# A nanobody against an actinomycete polyketide cyclase

Target, a polyketide cyclase from Actinomycetes: MRRSEVSTSALGPVPVAEAWERYADPSRWADWAPHLRRVELDGVPAGGSSRLHAGMSGRVHGRLGLAVDFVVDAVDEPARTWSWTVRLVRPVPGPFRLDLHHTLVEVPDDTGTSTVAGLVLRGPAPVVLAYRPVARWALRRLVS

Starting nanobody, numbered sequentially along the chain: EVQLVESGGGLVQAGGSLRLSCVASGIGANGDFSAWYRQPPGNERDWVATIVYDTIVYADSVKGRFTVSRDNAKNTLYLQMNSLEPEDTATYYCWDITRKIWGQGTLVTVSS

All structures and outcomes here are computed, with each substitution's effect inferred from a predicted interface rather than measured.

## CDR1 and CDR2 against the target's strands

Binder Phe33 rests on target Thr103 and Val105. What does Phe33Tyr do?

Prediction: The mutant ranks lower than the parent, the best design so far, which stays unchanged. Tyr33 keeps the packing and adds a hydrogen bond to target Thr103. That bond may not repay the cost of drawing the hydroxyl out of water.

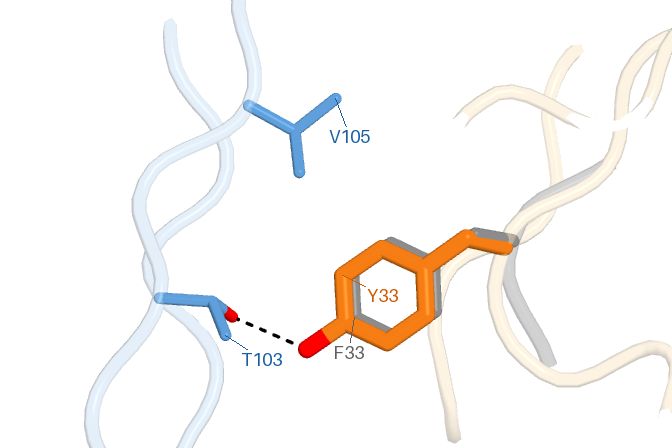
Phe33Tyr beside target Thr103 and Val105, with the old side chain gray, the new one orange and target residues blue. These views use one predicted model apiece and draw its polar contacts as dashes; the discussion ignores those that don't recur across predictions.

Binder Thr55 hydrogen-bonds to target Ser9 and lies against Val116, while binder Thr98 has no lasting contact. How do Thr55Ile and Thr98Ser fare together?

Prediction: They rank far lower. Ile55 packs against target Ser9, Leu11 and Val116, but the hydrogen bonds at this position vanish, and binder Val52 and Asp54 also lose bonds to Ser9. Disrupting that network is a plausible cause, though Ser98, still without contact, may share the blame.

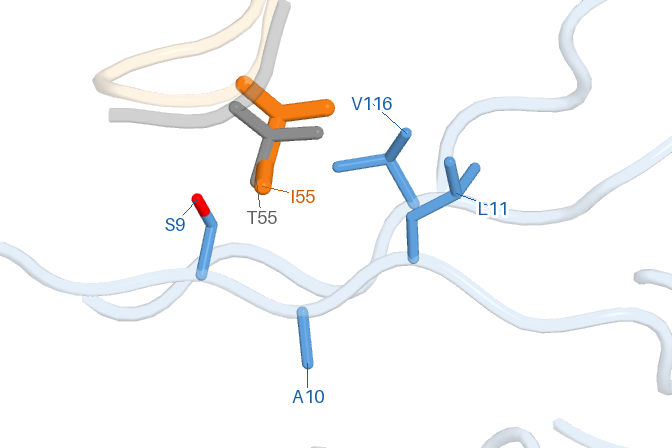
Thr55Ile near target Ser9, Leu11 and Val116.

Binder Asp54 touches target Thr8, hydrogen-bonds to Ser9 and forms a salt bridge with Arg136; binder Val57 meets target Leu11. What follows from Asp54Gln with Val57Tyr?

Prediction: This mutant ranks far lower, and its placement on the target is uncertain. Losing the negative charge or crowding target Leu11 with a ring could each be responsible.

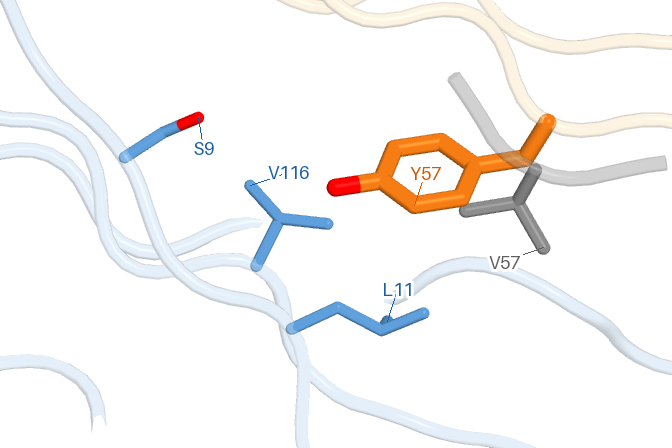
Val57Tyr near target Ser9, Leu11 and Val116.

Binder Tyr53 covers target Ser7, Ser9, Gly118 and Val120. What is the effect of Tyr53Lys?

Prediction: It ranks far lower, with no reliable docking arrangement. The small serines and glycine probably offer a shallow surface that suits a flat ring better than a flexible, charged chain.

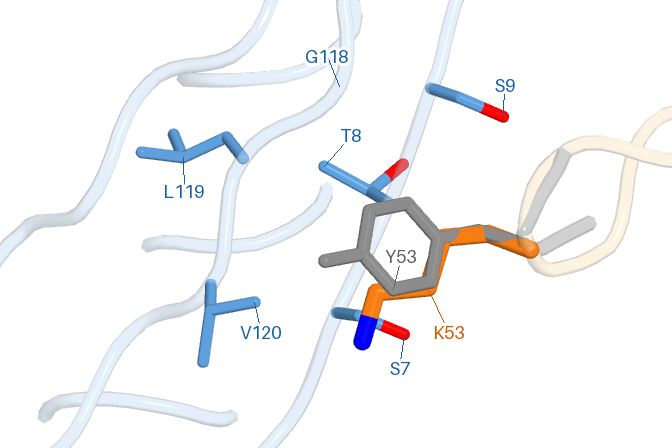
Tyr53Lys, laid onto the parent's pose, near target Ser7, Ser9, Gly118 and Val120.

How about Tyr53Phe, over the same target residues?

Prediction: The ranking is about level, and the parent keeps Tyr53. Phe53 makes the same contacts, suggesting that the ring matters more than its hydroxyl. Elsewhere, binder Trp47 picks up target Val107 and binder Asp54 slips off target Thr8.

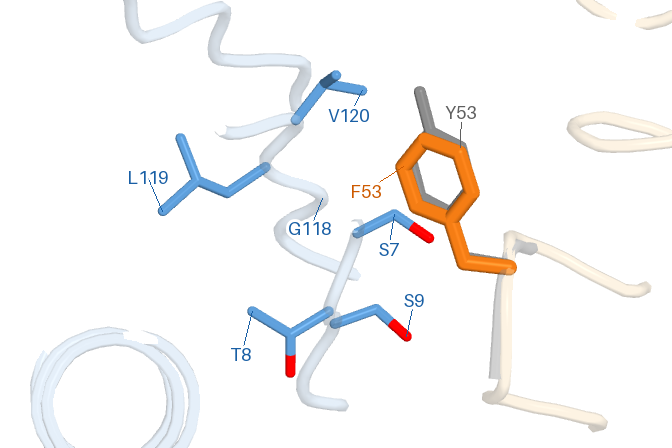
Tyr53Phe near target Ser7, Ser9, Gly118 and Val120.

Binder Val52 makes a backbone hydrogen bond to target Ser9 and sits against Val105 and Val116; binder Ala59 grazes target Asp110. What happens with Val52Leu and Ala59Ile?

Prediction: The pair ranks far lower, and no dependable complex emerges. Both side chains grow, so crowding is possible, but the fault cannot be assigned to either.

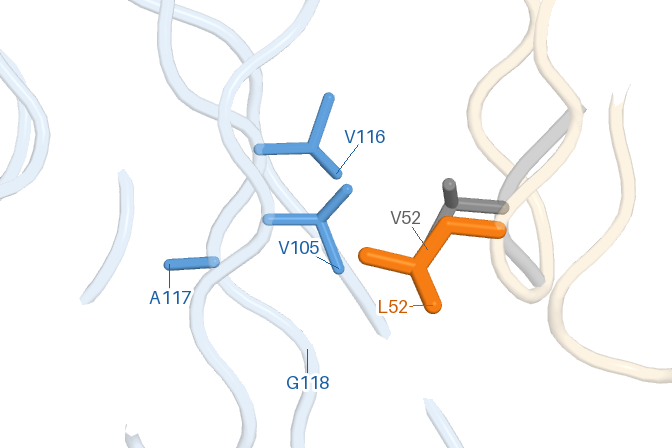
Val52Leu near target Val105, Val116 and Gly118.

## The outer strand of CDR2 and nearby positions

Binder Val57 leans on target Leu11. Where does Val57Leu place?

Prediction: It ranks higher and becomes the parent. Leu57 still meets target Leu11, and its longer reach may fit that hydrophobic neighbor better. Small shifts could also contribute: binder Asp54 gains a hydrogen bond to target Thr8, while binder Val52 leaves target Val105.

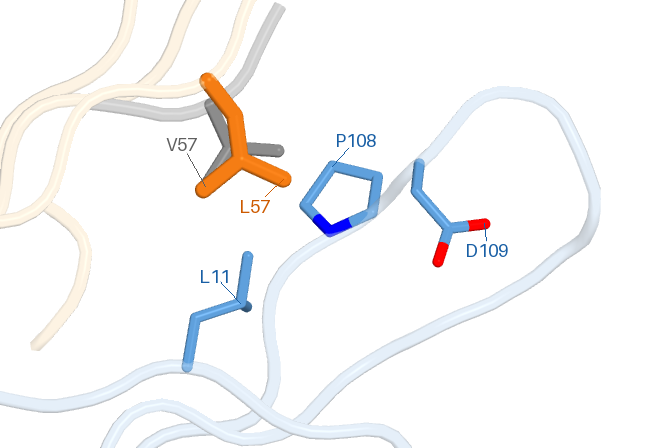
Val57Leu near target Leu11, Pro108 and Asp109.

Binder Ile56 has no persistent contact with the target. What does Ile56Arg bring?

Prediction: The mutant ranks lower and is dropped. Arg56 makes no lasting contact either, although binder Leu57 now touches target Val107. The contacts do not explain the decline.

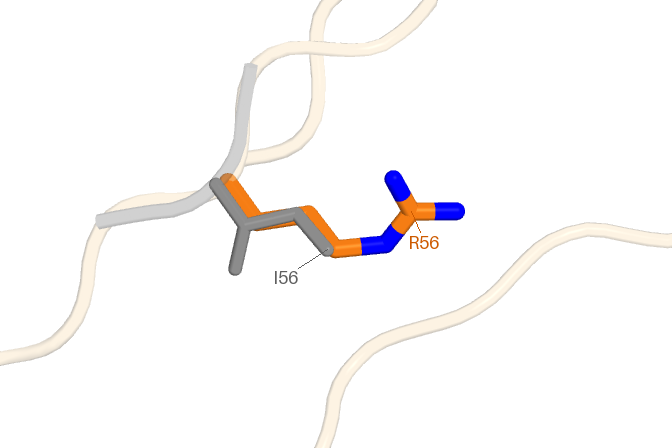
Ile56Arg, with no target residue close enough to draw.

Binder Phe33 still lies on target Thr103 and Val105, and binder Tyr58 brushes target Asp110. How does Phe33Tyr do alongside Tyr58Asn?

Prediction: Together they rank lower. Tyr33 again hydrogen-bonds to target Thr103, Asn58 remains marginal, and binder Ile97 loses target Val105. This resembles Phe33Tyr alone, so the effect of Tyr58Asn is unclear.

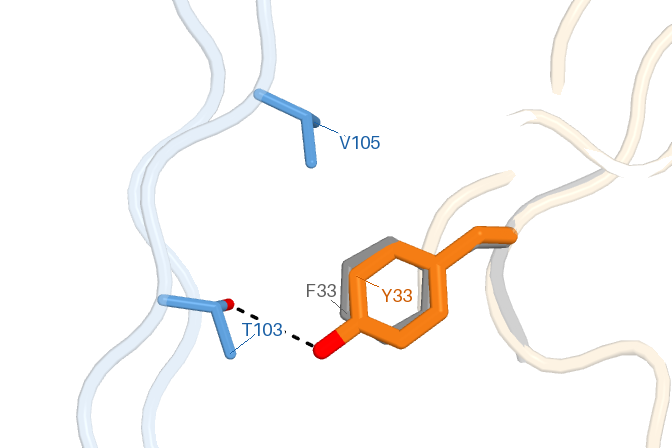
Phe33Tyr beside target Thr103 and Val105.

## CDR3 and the loops around it

Binder Tyr53 covers the patch around target Gly118, and binder Thr98 now just reaches target Val105. What comes of Tyr53Phe with Thr98Ser?

Prediction: This combination ranks far lower. Phe53 preserves the ring's contacts, Ser98 loses its faint one, and binder Leu57 gains target Val107. Because Tyr53Phe was neutral in an earlier parent, suspicion falls on Thr98Ser, which also accompanied Thr55Ile. So small a contact change hardly explains the drop; an effect on CDR3's shape is possible.

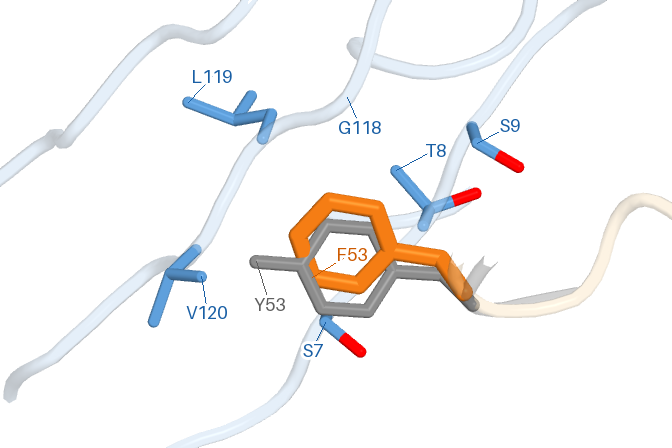
Tyr53Phe near target Ser7, Ser9, Gly118 and Val120.

Binder Asp32 makes no regular contact, and binder Ile97 touches target Val105. How do Asp32Asn and Ile97Tyr compare with the parent?

Prediction: They rank higher, and both are carried forward. Tyr97 spreads across target Val105, Val107 and Pro108, while Asn32 stays off the target. Wider coverage of this nonpolar stretch is the likely benefit, though removing the charge at binder position 32 may also help.

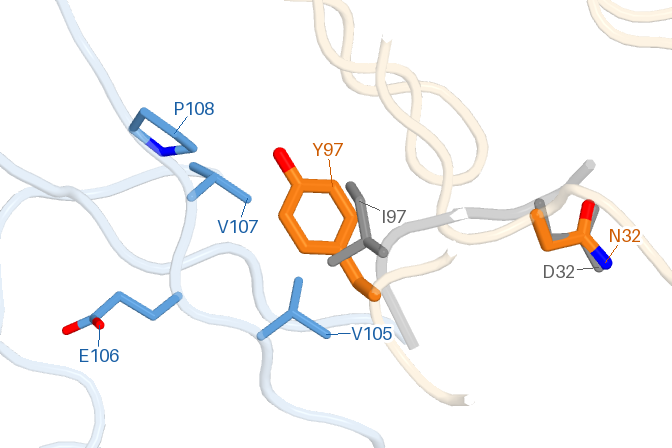
Ile97Tyr and Asp32Asn, with target Val105, Glu106, Val107 and Pro108.

Binder Asp54 engages target Thr8, Ser9 and Arg136, while binder Thr98 skims target Thr103 and Val105. What is the result of Asp54Glu with Thr98Leu?

Prediction: The mutant ranks higher and takes over as parent. Glu54 hydrogen-bonds to target Thr8 and Ser9, but its own backbone bond to Ser9 and the Arg136 salt bridge are gone. Binder Tyr53 trades target Val120 for Thr8, and Leu98 remains peripheral. The longer acid may meet the strand's hydroxyls more comfortably, but neither substitution is tested alone.

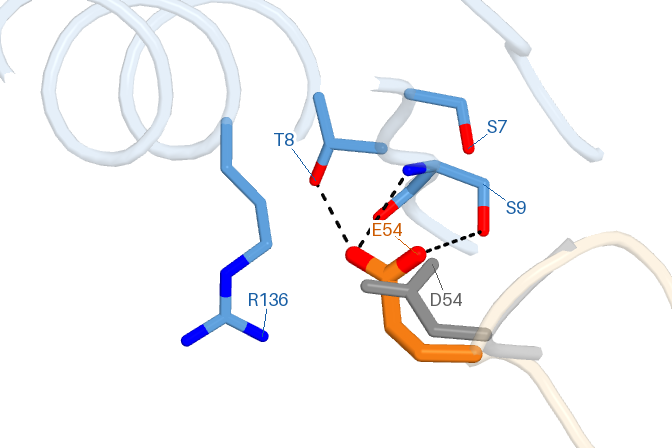
Asp54Glu near target Ser7, Thr8, Ser9 and Arg136.

## Around the target's Thr103 to Asp110 stretch

Binder Phe33 packs against target Thr103 and Val105, and binder Ala59 sits at the fringe of target Asp110. What do Phe33Leu and Ala59Val do?

Prediction: They rank far lower. Neither new residue keeps a stable contact. CDR2 gains some packing, but binder Val52 and Thr55 lose their backbone hydrogen bonds to target Ser9. Removing the ring may let the binder shift, though a branched side chain at binder position 59 could also be at fault.

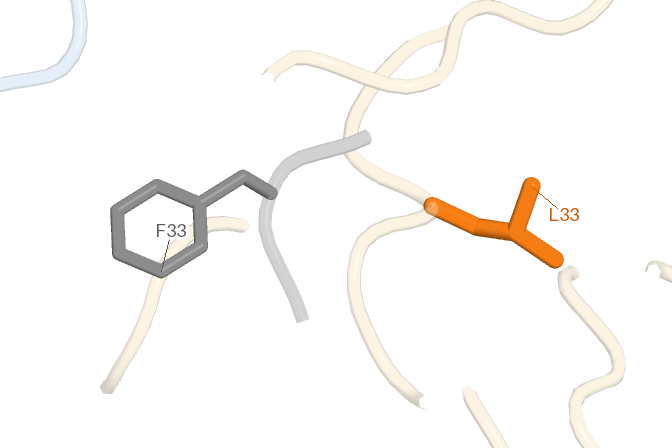
Phe33Leu, with the parent laid onto the new pose and no target residue close enough to draw.

With binder Ala59 only glancing off target Asp110, what does Ala59Pro change?

Prediction: The ranking is essentially unchanged, and Ala59 stays. Pro59 makes the same faint contact, so this position seems to accept a compact ring without profiting from it.

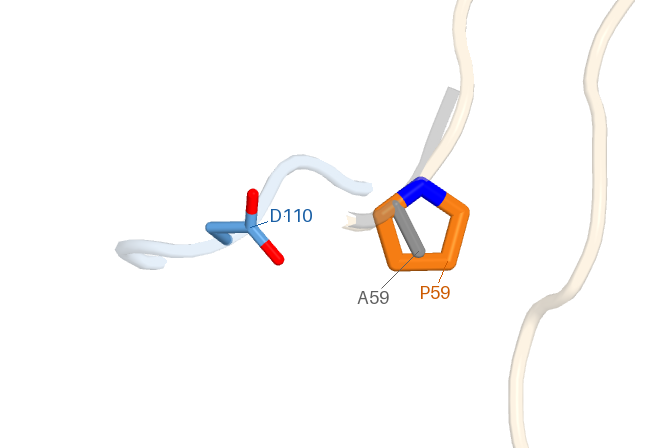
Ala59Pro near target Asp110.

Binder Phe33 and Tyr97 together cover target Thr103, Val105, Val107 and Pro108. How does Phe33Tyr fare with Tyr97Arg?

Prediction: This mutant ranks far lower and has no trustworthy position on the target. Phe33Tyr alone cost less in an earlier parent, which suggests that a charged arginine over the nonpolar patch adds to the damage.

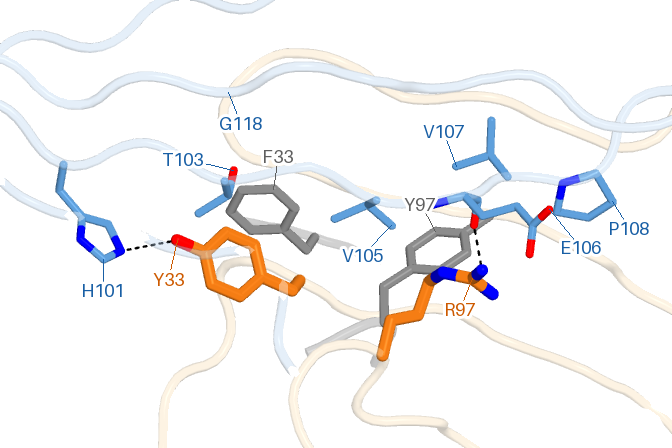
Phe33Tyr and Tyr97Arg near target Thr103, Val105, Val107 and Pro108.

Binder Thr50 touches target Val107; binder Thr55 hydrogen-bonds to target Ser9 and rests on Val116. What happens with Thr50Tyr and Thr55Ser?

Prediction: The pair ranks far lower. Ser55 preserves threonine's contacts, and Tyr50 reaches target Val107 and Pro108. However, binder Tyr97 loses target Val107, binder Tyr53 leaves target Thr8, and binder Glu54 gives up a hydrogen bond to target Ser9. The bulky Tyr50 may compete with Tyr97 for space, although Thr55Ser cannot be cleared.

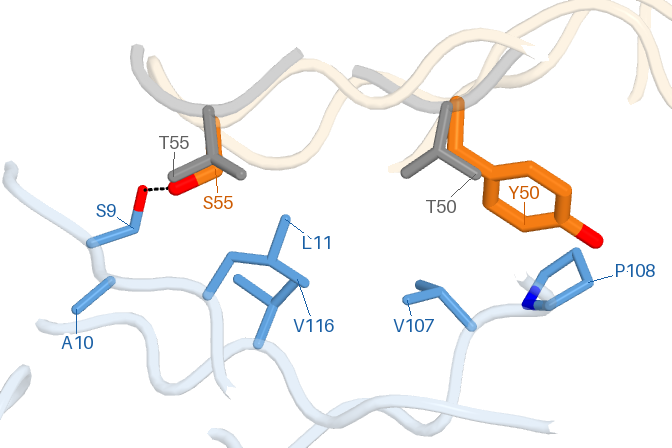
Thr55Ser and Thr50Tyr near target Ser9, Val107, Pro108 and Val116.

## The whole interface

The best design carries Asp32Asn, Asp54Glu, Val57Leu, Ile97Tyr and Thr98Leu. It ranks far higher than the start, and its interface is predicted with confidence.

Its sequence: EVQLVESGGGLVQAGGSLRLSCVASGIGANGNFSAWYRQPPGNERDWVATIVYETILYADSVKGRFTVSRDNAKNTLYLQMNSLEPEDTATYYCWDYLRKIWGQGTLVTVSS

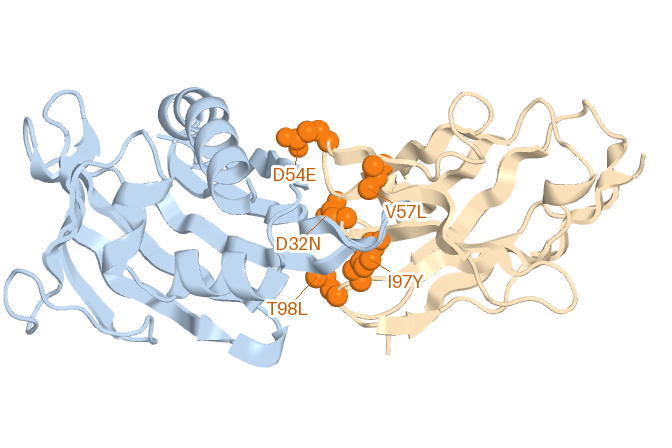
The final complex, with the target pale blue, the binder pale orange and side chains that differ from the start as orange spheres.

The predictions favor a binder that hydrogen-bonds to the strand at target Thr8 and Ser9, using the backbone of binder Val52 and Thr55 and the side chains of Glu54 and Thr55. A salt bridge to target Arg136 appears dispensable.

Around that polar anchor, they favor rings and nonpolar packing: an aromatic at binder position 53 over target Gly118, phenylalanine at 33 over target Thr103 and Val105, leucine at 57 against target Leu11, and tyrosine at 97 along target Val105 to Pro108. Binder Trp47 and Asp60 contact the target's Pro108 to Asp110 stretch, but neither is varied.

In the binder, the predictions disfavor lysine at 53, tyrosine at 33 and arginine at 56. On evidence from paired substitutions only, they also caution against arginine at 97, serine at 98, leucine at 33, loss of the acid at 54 or the hydroxyl at 55, a ring at 57, extra bulk at 50 or 52, and branching at 59.